# Reshaping a nanobody against an LptE family protein

The surface covered by the binder combined helices bearing aromatic and charged side chains with loops from both ends of the target chain. The target was an LptE family protein from unclassified Flavobacteriales, and the binder a 121-residue nanobody. All structures and binding effects were computed rather than measured, and may be mistaken.

Target sequence: MKKFLYIPLILILSSCGFYTFSGASINADIKNIKIGYFINEAENFKANLDRDITQKLTDFIIEQTDLSVNSNNYEIEINGKIISYDISPISISSNDFANQNRLSISVNVDFKNYINEKENYNQNFTRYVDYKSDQNLEEIESELTDQILEEICVDIFNKTFVNW

Starting nanobody: EVQLVESGGGLVQPGGSLRLSCAASGSDSRFHIMAWYRQAPGKGRELVAGILSDGNTHYADSVKGRFTISRDNAKNTLYLQMNSLRPEDTAVYYCAFKEYYFGRKGPYDYWGQGTLVTVSS

Predicted starting complex, target first:
Amino acid sequence: MKKFLYIPLILILSSCGFYTFSGASINADIKNIKIGYFINEAENFKANLDRDITQKLTDFIIEQTDLSVNSNNYEIEINGKIISYDISPISISSNDFANQNRLSISVNVDFKNYINEKENYNQNFTRYVDYKSDQNLEEIESELTDQILEEICVDIFNKTFVNW
Amino acid sequence: EVQLVESGGGLVQPGGSLRLSCAASGSDSRFHIMAWYRQAPGKGRELVAGILSDGNTHYADSVKGRFTISRDNAKNTLYLQMNSLRPEDTAVYYCAFKEYYFGRKGPYDYWGQGTLVTVSS
Repeated sequence: MKKFLYIPLILILSSCGFYTFSGASINADIKNIKIGYFINEAENFKANLDRDITQKLTDFIIEQTDLSVNSNNYEIEINGKIISYDISPISISSNDFANQNRLSISVNVDFKNYINEKENYNQNFTRYVDYKSDQNLEEIESELTDQILEEICVDIFNKTFVNW
Repeated sequence: EVQLVESGGGLVQPGGSLRLSCAASGSDSRFHIMAWYRQAPGKGRELVAGILSDGNTHYADSVKGRFTISRDNAKNTLYLQMNSLRPEDTAVYYCAFKEYYFGRKGPYDYWGQGTLVTVSS
């Protein structure tokens, strides 16, 4: 008797769900991106915020796409600027326990797609984090700004690359 | 380890309604992309609706005006309100999430096991 029972079983063990791609969708003709150094235009500032957002966005794009970063040969281009860095007190409906502050960062992004100009945009991106007013900002500021810049980079990525 | 669990599927008559839920458990992760997909027998998996962390939504043309996607960030839970259901909506429905942080290359890091929706008389 031939051992044909093992061959059908092996074929069944493969997960037969074909993965259909959605989310980050990039035209096959787009291979290179220029990422301009972010200009810090905020009147208030944290040191190295411009370097930090430029590096985070670059790293995110490299990790999540097949694009190469190339300032000399590119089909798409991102230029950005930090337009505000703001710390404001937040009123809570009851003054029982929590007075909070809001750290907010806004950037402006100019995106050019030289293959499909309909995808061009100029848009502001704003994110914030709330923290208790009794926390020492000098101790937590780097973690708060890191979180905010990461969220802004995700928003830029989604606007730029997520096509449903 | 993050696990996505869909619920709310079942048998419903044409014109009926169902509400699907998908909860992420096992992590304090944050997600920037959440979506519903469906797979009918003999067909590929197709996008139904997606929602981004900023609240921006997208719907497949076949479900626009009938389905509503939403999310609860505090509970890491994704919802799909399905109204005016039709027999062609019969499928296994899957949720898919993408983390905020660097994850695997690709549009999603996690998929649910699926919940069956059957629309028939």

Numbering runs sequentially along each chain, not by an antibody scheme. Every mutation was in the binder, and each variant was built from and compared with the current lead, initially the starting nanobody.

## 1. R30Q + L52H + K105Y + P107H

Binder Arg30 formed a salt bridge with target Glu151, and Lys105 with target Asp66. Leu52 lay against target Asn158 and Trp164, and Pro107 against target Phe21.

The mutations appeared to impair modeled binding severely. No reliable pose emerged. Removing the salt bridges may have contributed, but no single mutation could be blamed.

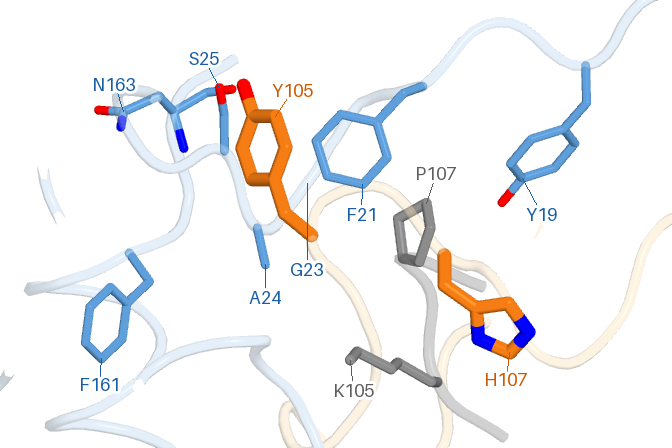
K105Y and P107H overlaid on the earlier pose near target Tyr19 and Phe21, with old side chains gray, new ones orange and target residues blue. Here and below, any dashes link polar atoms that lie close in one sampled model; only those that persist from model to model count as bonds in the text.

## 2. L52V + K105H + Y108D

Binder Leu52 and Lys105 held the contacts just described, while Tyr108 only grazed target Tyr19, Ser22, Gly23 and Trp164.

These substitutions greatly reduced predicted affinity, leaving the binder's placement uncertain. Valine has less reach than leucine, and mostly neutral histidine replaces lysine poorly in a salt bridge; either might have mattered.

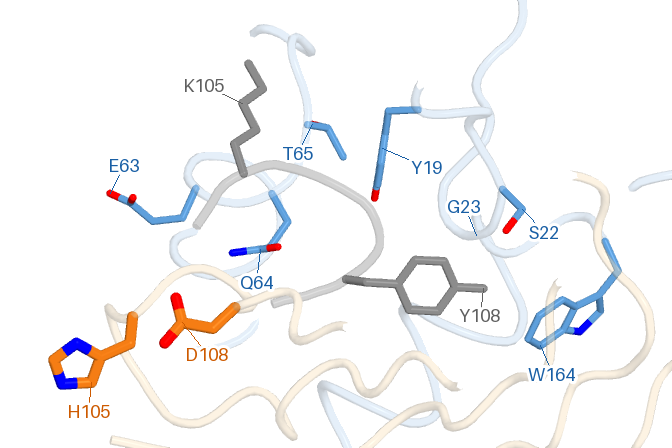
K105H and Y108D overlaid on the earlier pose near target Tyr19, Gln64 and Trp164.

## 3. L52Y + K98S + Y100I + G106K

Besides Leu52, this variant altered three CDR3 residues. Lys98 hydrogen-bonded to target Gln64, which Gly106 brushed, and Tyr100 rested on target Glu151 and Val154.

What followed was a large predicted impairment, without a dependable pose. Smaller, larger and polar replacements of Leu52 had now all accompanied losses, suggesting a close fit there, although none was tested alone.

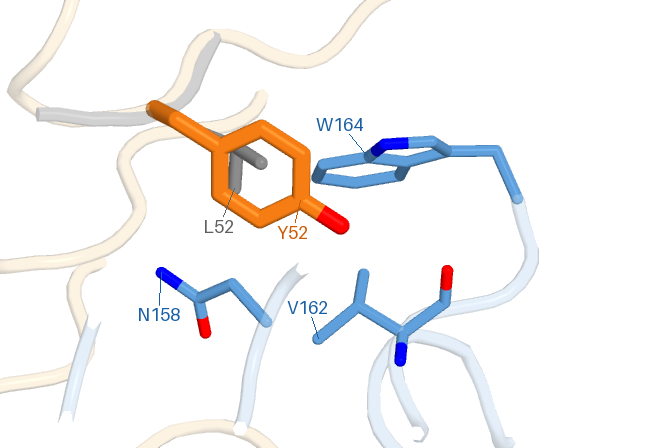
L52Y overlaid on the earlier pose beside target Asn158, Val162 and Trp164.

## 4. G50M + P107Y

Binder Gly50 made marginal contact with target Trp164, and Pro107 sat against target Phe21.

The modeled hold on the target loosened sharply, and the complex could not be placed with confidence. Both mutations added bulk and changed backbone preferences, which this pose may not have accommodated.

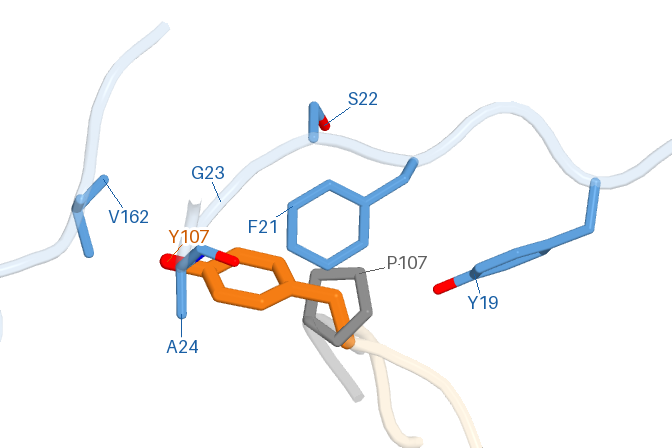
P107Y overlaid on the earlier pose near target Tyr19, Phe21 and Val162.

## 5. I51Y + S53K + F102E + P107W

Binder Ile51 skimmed target Trp164, and Ser53 skimmed target Arg127 and Asp155. Phe102 lay on target Asp59 and Phe60, and Pro107 on target Phe21.

The combination appeared to weaken modeled binding greatly and gave no trustworthy pose. One plausible cause was F102E, which traded an aromatic contact for a negative charge near target Asp59.

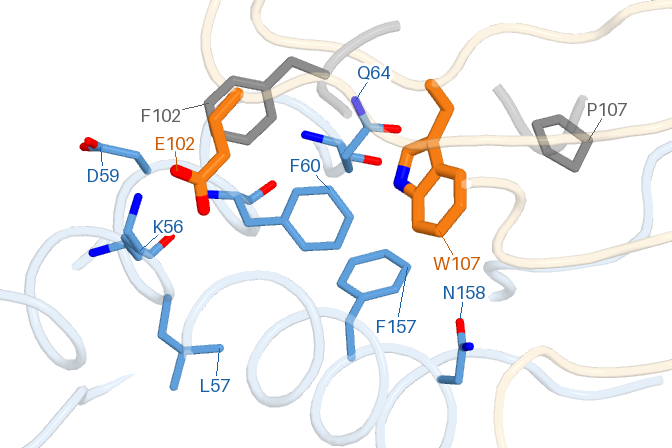
P107W and F102E overlaid on the earlier pose near target Lys56, Asp59 and Phe60.

## 6. N56D + D109E

Neither binder Asn56, in CDR2, nor Asp109, in CDR3, touched the target consistently.

The pair enhanced predicted affinity, and this variant became the current lead. Asp56 formed a salt bridge with target Lys159, while the longer Glu109 reached target Thr20. The pose also shifted: binder His32 exchanged its hydrogen bond to target Asn158 for bonds to Arg127 and Asp155. Charge pairing and extra reach probably helped, though their shares were unresolved.

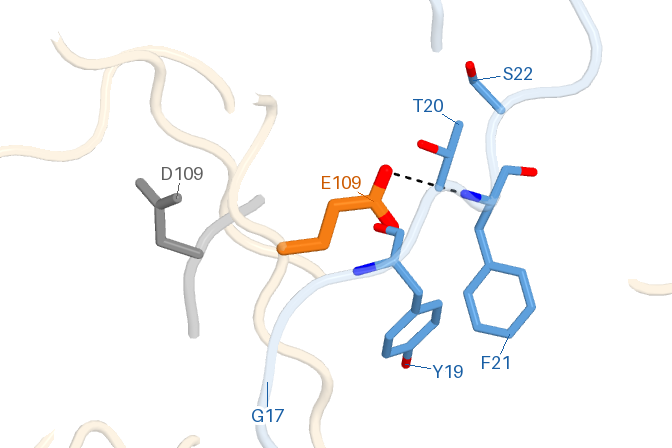
D109E beside target Tyr19, Thr20 and Phe21.

## 7. G50A + Y101V + G103D + P107A

In the new lead, binder Tyr101 and Gly103 made backbone hydrogen bonds to target Gln64 and Glu63, respectively. Gly50 grazed target Trp164, and Pro107 had no stable partner.

The predicted consequence was severe impairment. Ala50 met target Trp164, but the pose moved and both backbone bonds disappeared. Replacing flexible glycine with an acid beside target Glu63 may have disturbed the CDR3 loop.

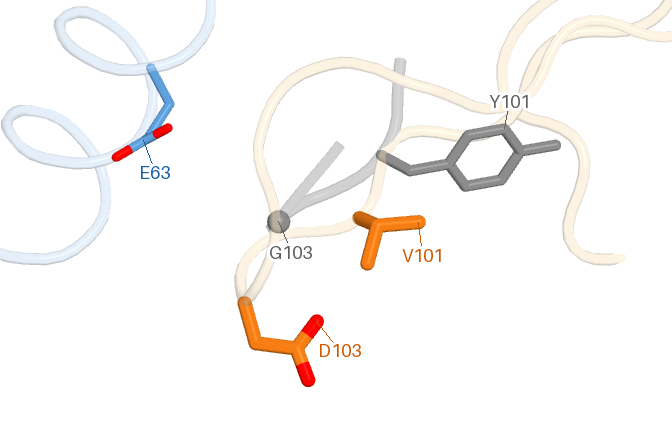
Y101V and G103D near target Glu63.

## 8. S53Y + K98S + G106Q + E109F

Binder Ser53 hydrogen-bonded to target Arg127, Lys98 to the backbone of target Asn163, and Gly106, through its own backbone, to target Gln64. Glu109 touched target Thr20.

The binder's computed grip loosened. In a shifted pose, Tyr53 lay against target Arg127 and Asp155, and Phe109 against target Phe21. However, Ser98 and Gln106 lacked steady contacts, and Tyr100 left target Phe60 and Gln64. The added aromatic packing apparently did not compensate.

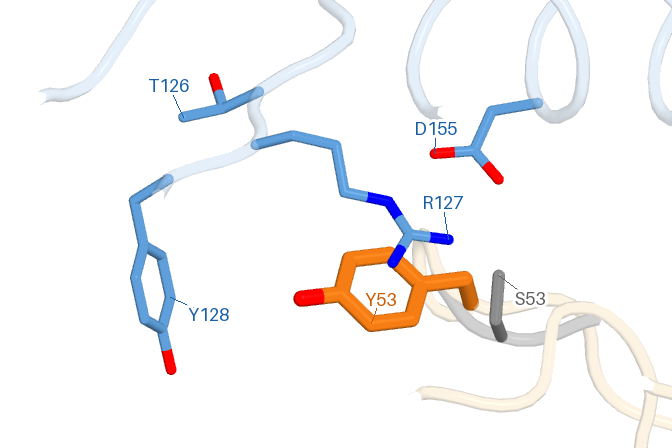
S53Y near target Arg127, Tyr128 and Asp155.

## 9. I33H + P107W + E109L

Binder Ile33 nestled against target Asn158, Val162 and Trp164. Pro107 had no persistent contact, and Glu109 met target Thr20.

These changes appeared to impair modeled binding. Trp107 engaged a broad area, including target Phe21, Phe60 and Phe157, but His33 kept only Trp164 and Leu109 lost contact. As the pose shifted, binder Tyr100 lost target Gln64 and Phe157. Tryptophan may therefore have displaced existing contacts while adding its own.

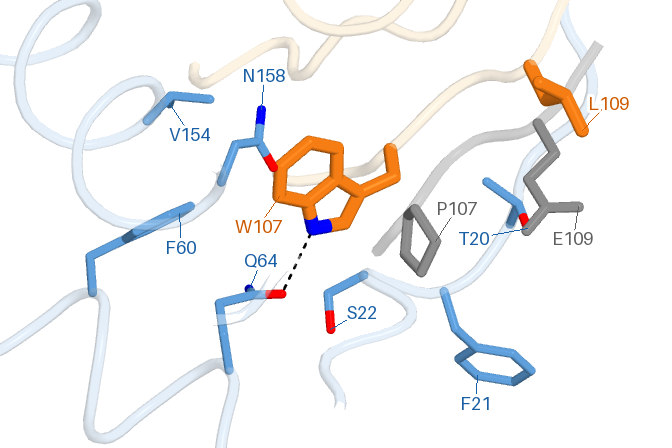
P107W and E109L near target Thr20, Phe21, Phe60 and Gln64.

## 10. I33A + G50N + Y100L + F102N

Binder Ile33 and Gly50 both faced target Trp164. Tyr100 covered target Phe60, Gln64 and Phe157, while Phe102 lay against target Lys56, Phe60, Glu150, Cys153 and Val154.

The substitutions markedly reduced predicted affinity, and no convincing pose remained. Shrinking Ile33 while removing both aromatic rings probably sacrificed too much nonpolar packing.

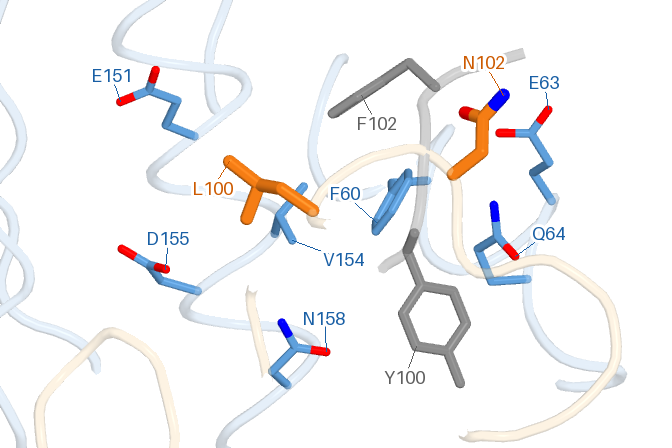
F102N and Y100L overlaid on the earlier pose near target Phe60, Gln64 and Val154.

## 11. M34F + S53Q + D54I + Y101S

Binder Met34 only brushed target Trp164. Ser53 and Asp54 hydrogen-bonded to target Arg127 and Gln123, and the Tyr101 backbone to target Gln64.

What followed was a predicted enhancement, making this the current lead. Ile54 settled against target Phe125 and Asp155, while Phe34 and Gln53 made only glancing contacts. Ser101 preserved the backbone bond, which evidently needed no ring. Replacing an acid near target Asp155 with a nonpolar group may have helped, but was not tested separately.

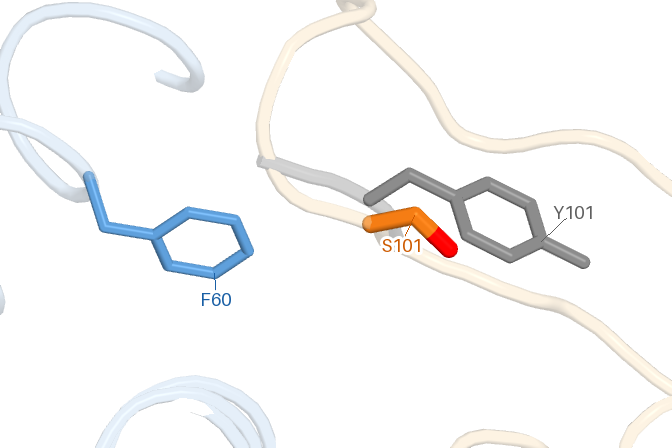
Y101S near target Phe60.

## 12. F31L + Y100N

Binder Phe31 now rested on target Glu151 and Val154, and Tyr100 on target Phe60, Gln64 and Phe157.

The modeled hold was essentially unchanged, and the lead was kept. Leu31 maintained the same contacts. Asn100 still touched target Phe60 and hydrogen-bonded to target Asn158, perhaps offsetting the lost packing.

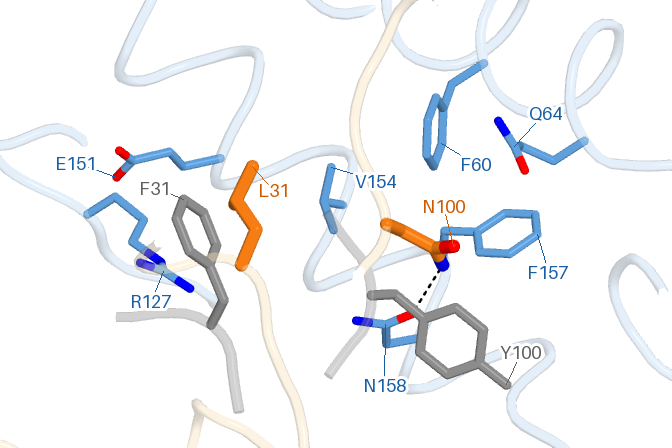
Y100N and F31L near target Phe60, Glu151, Val154 and Asn158.

## 13. K98I + E99R + Y108T

Binder Lys98 made only slight contact with target Asn163, while Glu99 and Tyr108 had no lasting partners.

The mutations appeared to enhance modeled binding, and the variant became the current lead. Ile98 packed against target Phe21, as did Ile33 in the shifted pose, and His32 hydrogen-bonded to target Glu151. Better nonpolar coverage of Phe21 was a likely contributor. Arg99 and Thr108 made no steady contacts to explain any role of their own.

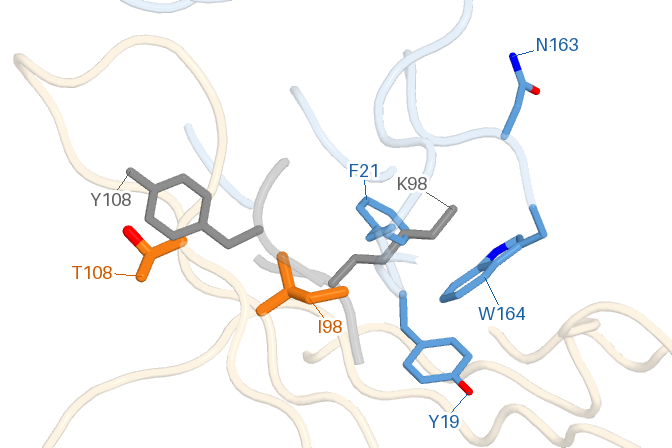
K98I and Y108T near target Tyr19, Phe21, Asn163 and Trp164.

## 14. H32N + I98L

Binder His32 bonded to target Glu151 and lay against Val154, while Ile98 touched target Phe21.

The substitutions were roughly neutral for predicted affinity and were not carried forward. Asn32 hydrogen-bonded to target Asn158 instead, and Leu98 stayed on Phe21, suggesting that either branched aliphatic residue suited this ring.

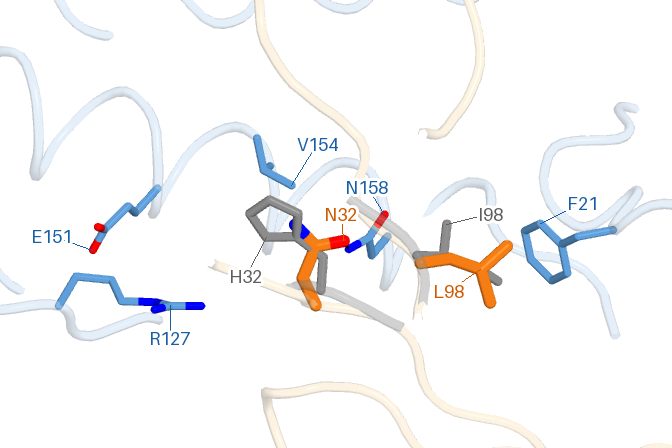
H32N and I98L near target Phe21, Glu151 and Asn158.

## 15. D56S + R104S

Binder Asp56 paired with target Lys159, and the Arg104 backbone hydrogen-bonded to target Glu63 and Gln64.

The predicted result was impairment. Ser104 retained the backbone bonds, whereas Ser56 scarcely reached Lys159. The missing salt bridge was the likeliest cause, although removing arginine's charge near Glu63 could also have mattered.

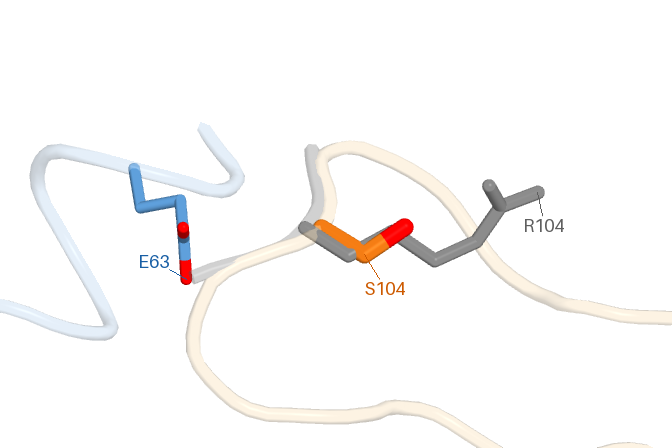
R104S beside target Glu63.

## What the target wants from a binder

Variant 13 was the best overall, with a confidently modeled interface and far better predicted binding than the start. It carried M34F + S53Q + D54I + N56D + K98I + E99R + Y101S + Y108T + D109E.

Final nanobody: EVQLVESGGGLVQPGGSLRLSCAASGSDSRFHIFAWYRQAPGKGRELVAGILQIGDTHYADSVKGRFTISRDNAKNTLYLQMNSLRPEDTAVYYCAFIRYSFGRKGPTEYWGQGTLVTVSS

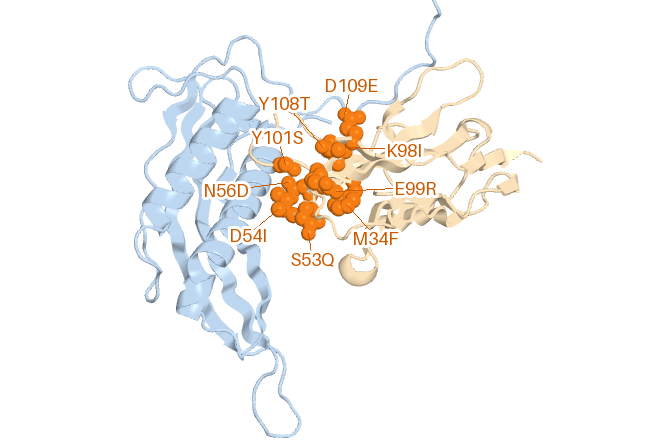
The final complex, with the target pale blue, the binder pale orange and side chains that differ from the start as orange spheres.

The predictions favored nonpolar side chains against the target's aromatic residues: binder Ile33 and Leu52 at Trp164, Ile54 at Phe125, and isoleucine or leucine at position 98 against Phe21. Binder Phe102 and Tyr100 covered the helices around target Phe60, although position 100 also tolerated asparagine in one variant.

Among polar contacts, they favored an acid at binder position 56 facing target Lys159, glutamate at 109 reaching target Thr20, and a CDR3 backbone able to bond with target Glu63 and Gln64. Framework Leu47 and CDR2 His58 added to the packing on target Trp164, while framework Arg45, Tyr94 and Trp111 covered target Tyr19.

Variants that replaced binder Ile33, Leu52, Phe102, Pro107 or the glycines at 50, 103 and 106 all had weaker predicted binding. Because those mutations came in combinations, the predictions favor leaving these positions intact without establishing that each is indispensable.